Designing a minibinder against EutM

The ethanolamine utilization protein EutM, from Myxococcia, presents a site where nonpolar side chains lie beside carboxylates and lysines. A binder has to cover the oily surface while leaving those charges with either water or a polar partner. The candidate here is a 63-residue minibinder with three helices.

Target sequence: MAEALGMIECMSFPAILEAADVMLKLATVQFISIEKTGGGCVTVLVSGELRAVKDAIELGVQAAEKVGEVLSLHVIDNAHPALFEHMKQSTSRL

Starting binder: SSPKEQKVIHMVMDLLVEFLENGESVEKLEEKVKKVLEKNRKVLSPTMKPLIEIVVRLVIENN

This is the structural model for those sequences.
């Protein structure tokens, strides 16, 4: 069964770090990657059950907004597993 | 995050800016980041340190 994909796009790395940290601490989601999306913007991606991803996004946006500007957020239900593997290869390892 | 943790994040951001502007080697940047993170490990959450390292890698790989 495919899982949901959650994304938060921010104007800065400090904001993305806050969002990612809070999402991983407080929601039952898995970290996928942080990606540069152009123009100095960065996006964090997480996956998990739909409700968990929605909770993560809510908590992550609240955290990021204290530090910087959130540009967008998205939740994709039933994301194809190959999408997650491609993203992991590009940015997600220590 | 705490004000102390935010200060550490900004220290790393300053290192990244210097790397991008001054043409510093990847090895030197990584050494400086490692020292900052080790010196401040008590104020960084367990999840924040790996996230900072991912961001540093992202900057290296895209420049």
């Amino acid at each position: 069964m495919a899982e949901a994909l959650g994304m938060i796009e921010c104007m800065s790395f400090p904001a993305i770090l806050e969002a990612a940290d809070v999402m991983l601490k407080l929601a039952t989601v898995q970290f996928i990657s942080i990606e540069k999306t152009g123009g100095g913007c960065v996006t964090v991606l997480v996956s998990g059950e739909l409700r968990a991803v929605k909770d993560a996004i809510e908590l992550g946006v609240q955290a990021a907004e204290k530090v910087g500007e959130v540009l967008s957020l998205h939740v994709i239900d039933n994301a194809h597993p190959a999408l997650f593997e491609h993203m992991k290869q590009s940015t997600s390892r220590l | 995050s705490s004000p102390k943790e935010q200060k550490v994040i900004h220290m790393v951001m300053d290192l990244l800016v210097e790397f991008l502007e001054n043409g510093e080697s990847v090895e030197k940047l990584e050494e400086k980041v490692k020292k900052v993170l080790e010196k401040n490990r008590k104020v960084l959450s367990p999840t924040m340190k790996p996230l900072i390292e991912i961001v540093v890698r992202l900057v290296i790989e895209n420049n």

All structures here are predictions, and every binding outcome is inferred from them rather than measured. The binder meets the target mainly through helices 1 and 3. Each trial mutates the working design, the best binder so far, and is compared with it.

Trial 1. Met13, in binder helix 1, rests against target Phe13 and Pro14. What does Met13Ile do?

Prediction: The variant ranks lower, and no reliable binding pose emerges. Isoleucine is also nonpolar, but its shorter, branched chain may not follow the two rings as flexible methionine can.

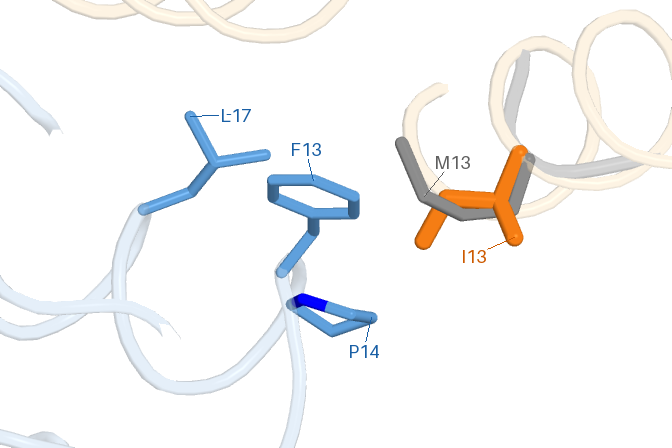
Met13Ile overlaid on the earlier pose, with the old side chain gray, the new one orange, and target Phe13, Pro14 and Leu17 blue. Throughout, dashed lines are the polar contacts of just the one model drawn; the text counts only contacts that most of the models share.

Trial 2. Met48, in helix 3, touches target Leu17 and Asp21 and makes a backbone hydrogen bond to the latter. How does Met48His fare?

Prediction: Predicted affinity is lower, and the binder's placement is uncertain. A rigid, polar imidazole probably covers target Leu17 less well than methionine.

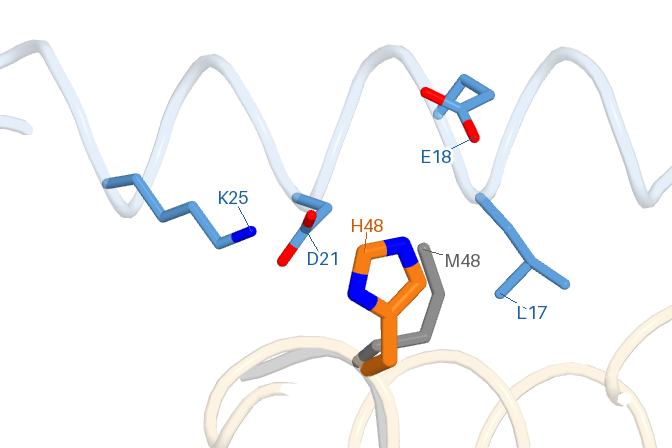
Met48His overlaid on the earlier pose, near target Leu17, Glu18, Asp21 and Lys25.

Trial 3. In helix 3, Leu51 sits among target Ala20, Asp21, Leu24 and Phe31, while Val55 meets target Phe13 and Leu17. What follows from Leu51Gln/Val55Leu?

Prediction: The pair comes out far behind, with no dependable pose. Glutamine may bury an unpaired amide in a largely nonpolar pocket, and leucine may crowd valine's space. Either could be responsible.

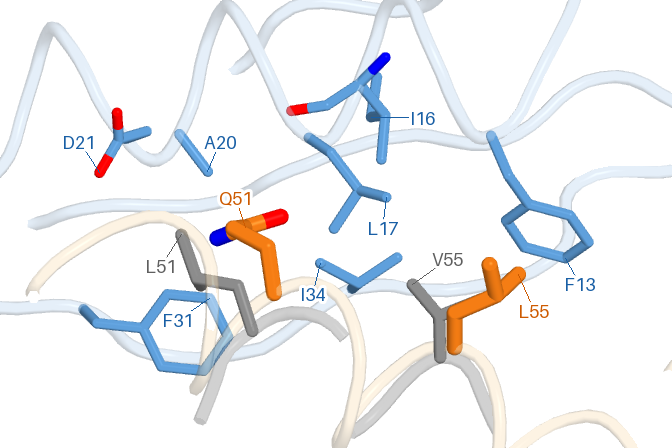
Leu51Gln/Val55Leu on the earlier pose, with target residues including Phe13, Leu17, Ala20 and Phe31.

Trial 4. Ser1, at the binder's N-terminus, hydrogen bonds to target Glu18 through both backbone and side chain. What is the effect of Ser1Trp?

Prediction: It is expected to reduce affinity greatly, and the binder cannot be placed with confidence. A small hydroxyl suits a carboxylate, and the bulky indole probably cannot reproduce that arrangement.

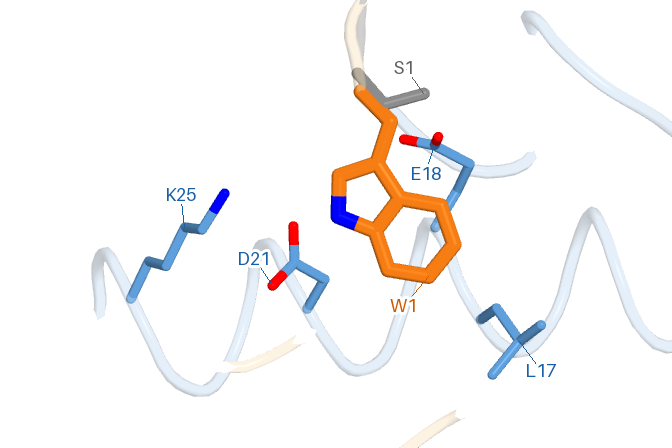
Ser1Trp on the earlier pose, beside target Leu17, Glu18, Asp21 and Lys25.

Trial 5. Asn40, in helix 2, has no consistent contact with the target. How does Asn40His compare?

Prediction: It ranks about the same and is not kept. His40 also stays off the interface, which probably explains the tolerance. Binder Ile54 loses its contact with target Ile34 at no evident cost.

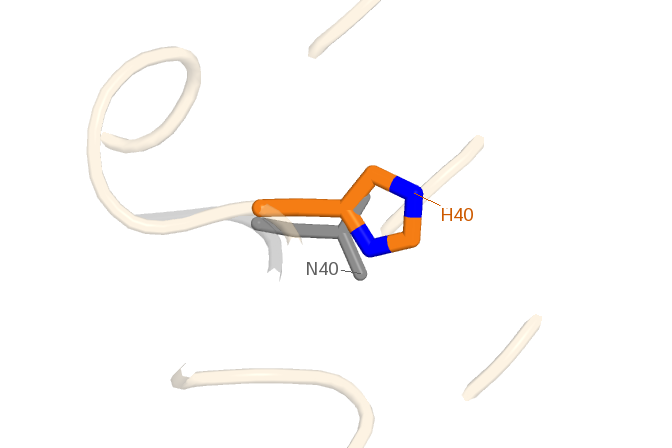
Asn40His, with no target residue near enough to draw.

Trial 6. In helix 3, Ile54 lies against target Phe31, Ile34 and Ser92, while Glu61 has no regular target partner. What does Ile54Val/Glu61Gln do?

Prediction: The pair is predicted to be harmful and leaves the pose in doubt. Valine, one carbon smaller, may fill the nonpolar patch less well, though the lost charge at position 61 could also matter.

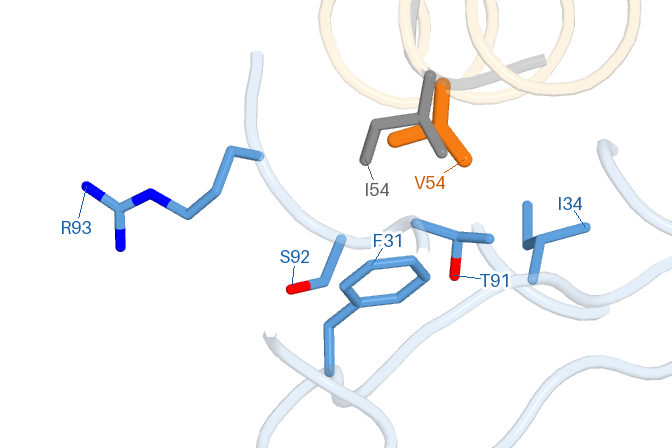
Ile54Val on the earlier pose, with target Phe31, Ile34, Thr91, Ser92 and Arg93.

Trial 7. Ser1 bonds to target Glu18, and Gln6, in helix 1, makes no lasting target contact. Where does Ser1Phe/Gln6Asn rank?

Prediction: It ranks far lower, without a trustworthy pose. Like tryptophan, phenylalanine removes the hydroxyl that pairs with the carboxylate. This is a plausible cause, although Gln6Asn is not tested alone.

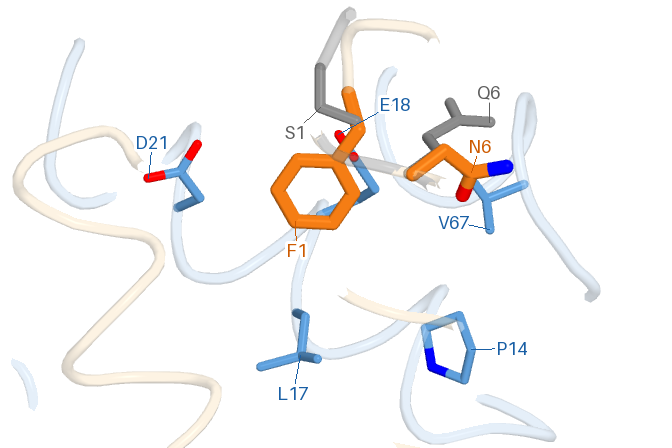
Ser1Phe/Gln6Asn on the earlier pose, with target Pro14, Leu17, Glu18, Asp21 and Val67.

Trial 8. Met48 lies across target Leu17 and Asp21. What happens with Met48Thr?

Prediction: Predicted affinity is lower, and no pose is well defined. Threonine is short, polar and less comfortable in a helix. Together with the histidine result, this suggests a need for nonpolar reach here.

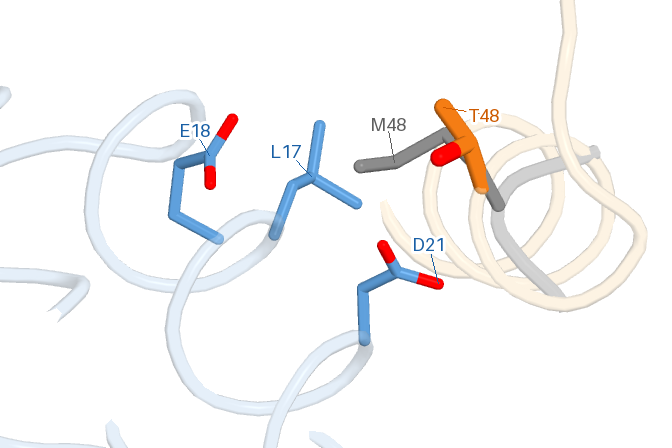
Met48Thr on the earlier pose, near target Leu17, Glu18 and Asp21.

Trial 9. Ser1 pairs with target Glu18, and binder Met13 covers target Phe13 and Pro14. How does Ser1Gly/Met13Ile fare?

Prediction: It comes out behind, with an uncertain pose. Glycine gives up the side-chain hydrogen bond, but Met13Ile already ranks lower alone, so glycine's share is unclear.

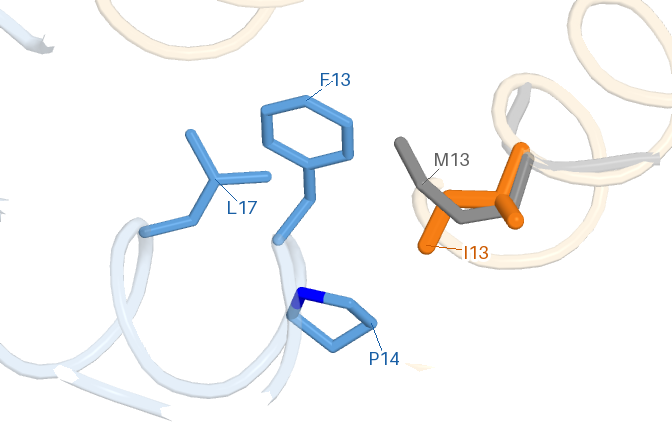
Met13Ile from the double mutant on the earlier pose, with target Phe13, Pro14 and Leu17.

Trial 10. Gln6, in helix 1, has no persistent partner on the target. What does Gln6Met do?

Prediction: It is expected to enhance affinity greatly, and the variant becomes the working design. Met6 settles against target Val67, and binder His10, a helical turn away, gains contact with target Pro14. Exchanging an amide for a thioether of similar length appears to extend the nonpolar interface along helix 1.

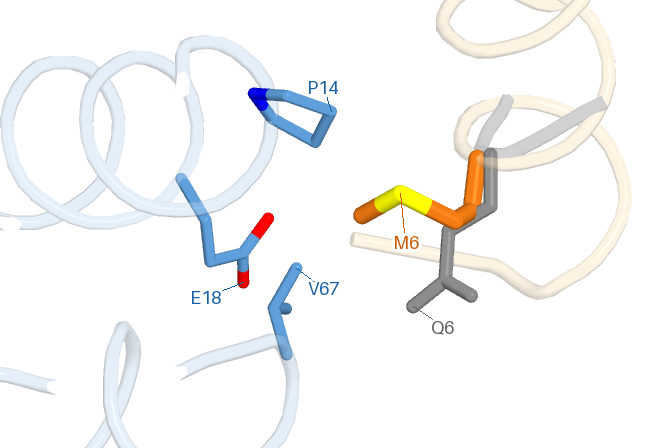
Gln6Met with target Pro14, Glu18 and Val67.

Trial 11. Ser25 and Leu44 lie in binder loops, neither in sustained contact with the target. What follows from Ser25Pro/Leu44Ile?

Prediction: The pair ranks higher, and both mutations are carried forward. Neither new residue engages the target, though binder Ile54 regains a contact with target Ser92 seen in the starting design. Proline may stiffen its loop, but the contacts offer little explanation and neither mutation can be credited alone.

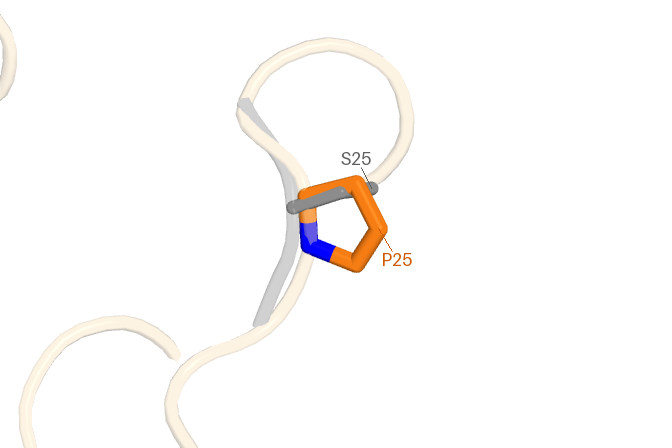
Ser25Pro, with no target residue within drawing range.

Trial 12. Ile54 now touches target Phe31, Ile34, Ser92, Arg93 and Leu94. What is the effect of Ile54Lys?

Prediction: Predicted affinity is much lower, and the binder has no reliable placement. Lysine would bring a positive charge onto nonpolar surface and near target Arg93, both probably unfavorable.

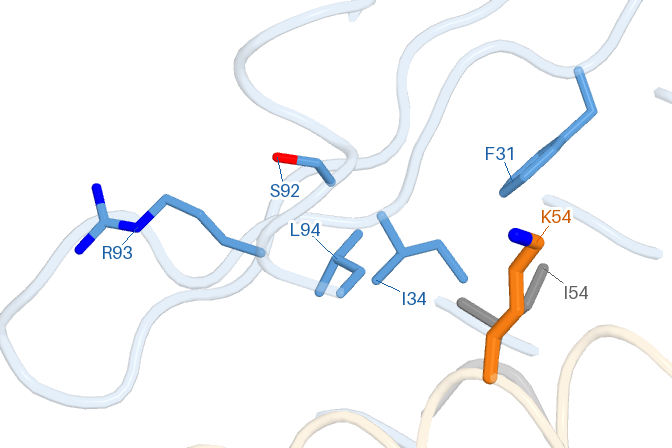
Ile54Lys with target Phe31, Ile34, Ser92, Arg93 and Leu94.

Trial 13. Ser45, in the loop before helix 3, hydrogen bonds to target Lys25 in the working design. How does Ser45Tyr compare?

Prediction: It comes out far behind. The binder adopts a different pose, in which Tyr45 has no stable target contact. Tyrosine keeps a hydroxyl but likely holds it too far from the backbone to replace serine's.

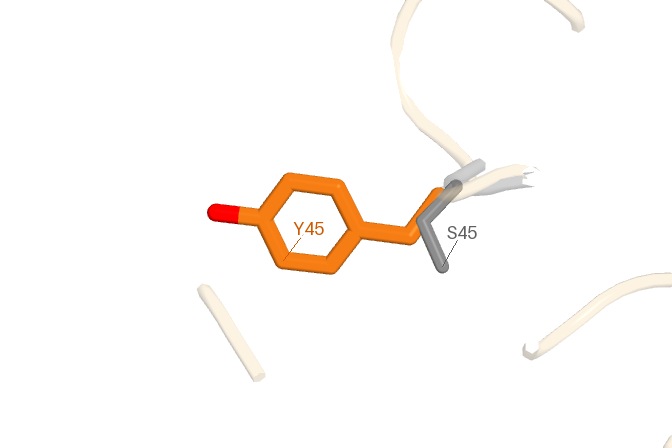
Ser45Tyr, with the old binder laid onto the new pose and no target residue close enough to show.

Trial 14. Val55 contacts target Phe13 and Leu17, while Glu61, further along helix 3, has no steady partner. What does Val55Pro/Glu61Lys do?

Prediction: The pair is predicted to be very harmful, and no clear pose results. Proline lacks the backbone NH that a helix uses and may distort this main binding helix. The charge reversal could contribute as well.

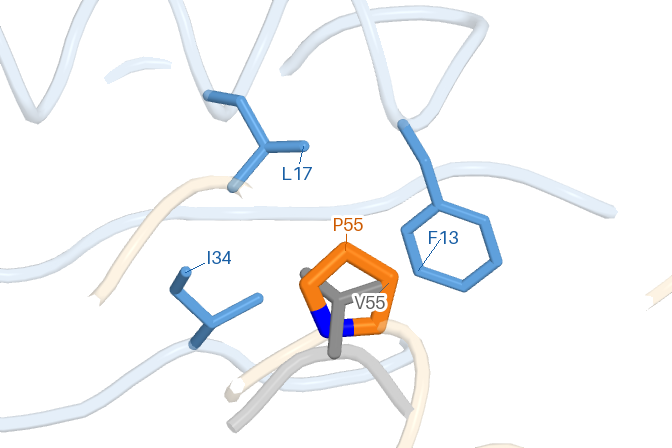
Val55Pro on the earlier pose, with target Phe13, Leu17 and Ile34.

Trial 15. Val55Ile adds one carbon to the side chain facing target Phe13 and Leu17. Where does it rank?

Prediction: It ranks far lower. The binder shifts to another pose, with Ile55 against target Leu5 and Met87. Since both side chains are branched and nonpolar, the likely problem is size: the original position seems to have no spare room.

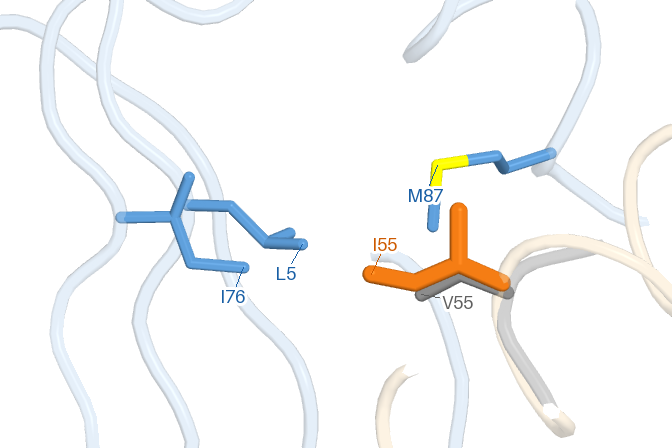
Val55Ile, with the old binder laid onto the new pose, near target Leu5, Ile76 and Met87.

Trial 16. Binder Leu20, in helix 1, and Glu38, in helix 2, make no regular target contacts. What happens with Leu20Val/Glu38Asp?

Prediction: The pair comes out ahead and joins the working design. Both side chains become shorter and remain off the interface, so the contacts do not explain the gain.

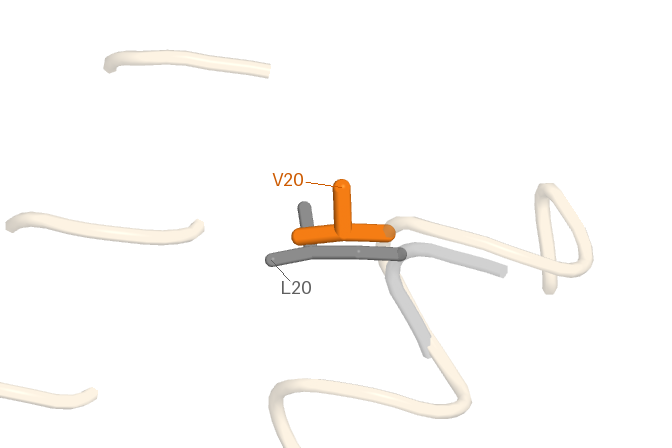
Leu20Val, with no target residue near enough to draw.

Trial 17. Ser45 now hydrogen bonds to target Asp21 and Lys25, and Leu51 nestles among target Ala20, Asp21, Leu24 and Phe31. How does Ser45Leu/Leu51Val fare?

Prediction: It is expected to reduce affinity sharply. In an altered pose, Leu45 only grazes target His74, and Val51 meets target Met7. Losing the hydroxyl, underfilling the pocket, or both may undo the original arrangement.

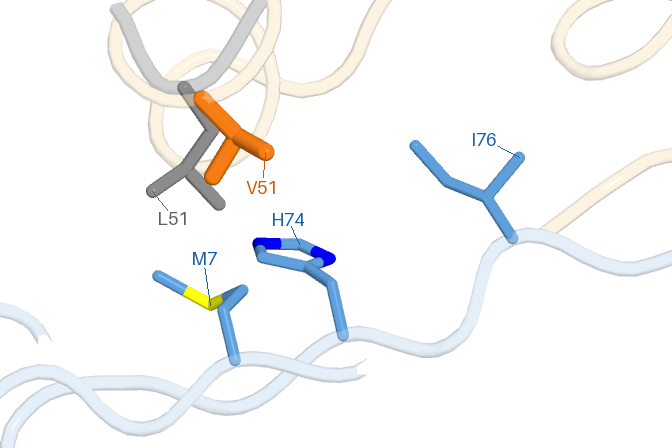
Leu51Val, with the old binder laid onto the new pose, near target Met7, His74 and Ile76.

Trial 18. Ser1 hydrogen bonds to target Glu18, and Asn62, at the end of helix 3, just brushes target Lys36. What follows from Ser1Leu/Asn62Glu?

Prediction: Predicted affinity is much lower. Glu62 lies against target Lys36 and forms a salt bridge with it, but Leu1 touches target Glu18 without hydrogen bonding, and binder His10 loses target Pro14. A salt bridge at the edge apparently cannot offset these losses, a reading consistent with the other Ser1 variants.

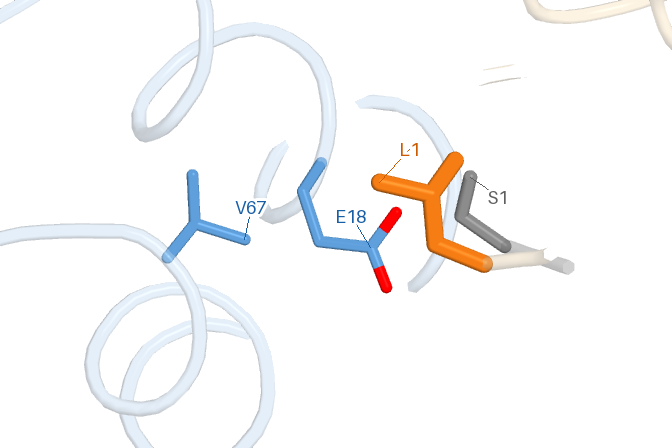
Ser1Leu with target Glu18 and Val67.

The best design overall comes from trial 16 and carries Gln6Met/Leu20Val/Ser25Pro/Glu38Asp/Leu44Ile. It ranks far higher than the start, and its interface is predicted with confidence.

Final binder: SSPKEMKVIHMVMDLLVEFVENGEPVEKLEEKVKKVLDKNRKVISPTMKPLIEIVVRLVIENN

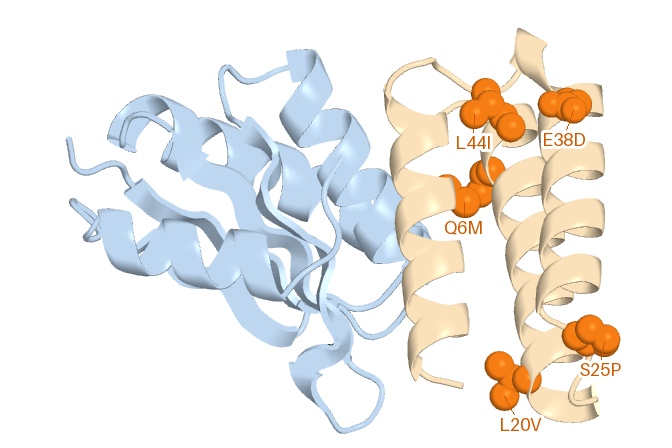
The final complex, with the target pale blue, the binder pale orange, and side chains that differ from the start as orange spheres.

For this target, the predictions favor a closely fitted nonpolar face on helix 3. That means long, flexible Met48 over target Leu17, Leu51 by target Leu24 and Phe31, Ile54 against target Phe31 and Ile34, and compact Val55 on target Phe13 and Leu17. The evidence for Leu51 comes only from paired mutations, and binder Thr47, Ile52, Leu58 and Val59 complete the face but are untested. On helix 1, the predictions favor methionine at position 13, over target Phe13 and Pro14, and at position 6, where it reaches target Val67.

At the charged rim they favor small hydrogen-bonding residues: Ser1 for target Glu18, and Ser45 for target Asp21 and Lys25. They disfavor bulky replacements for those serines, histidine or threonine at position 48, a positive charge at 54, and even slightly more bulk at 55.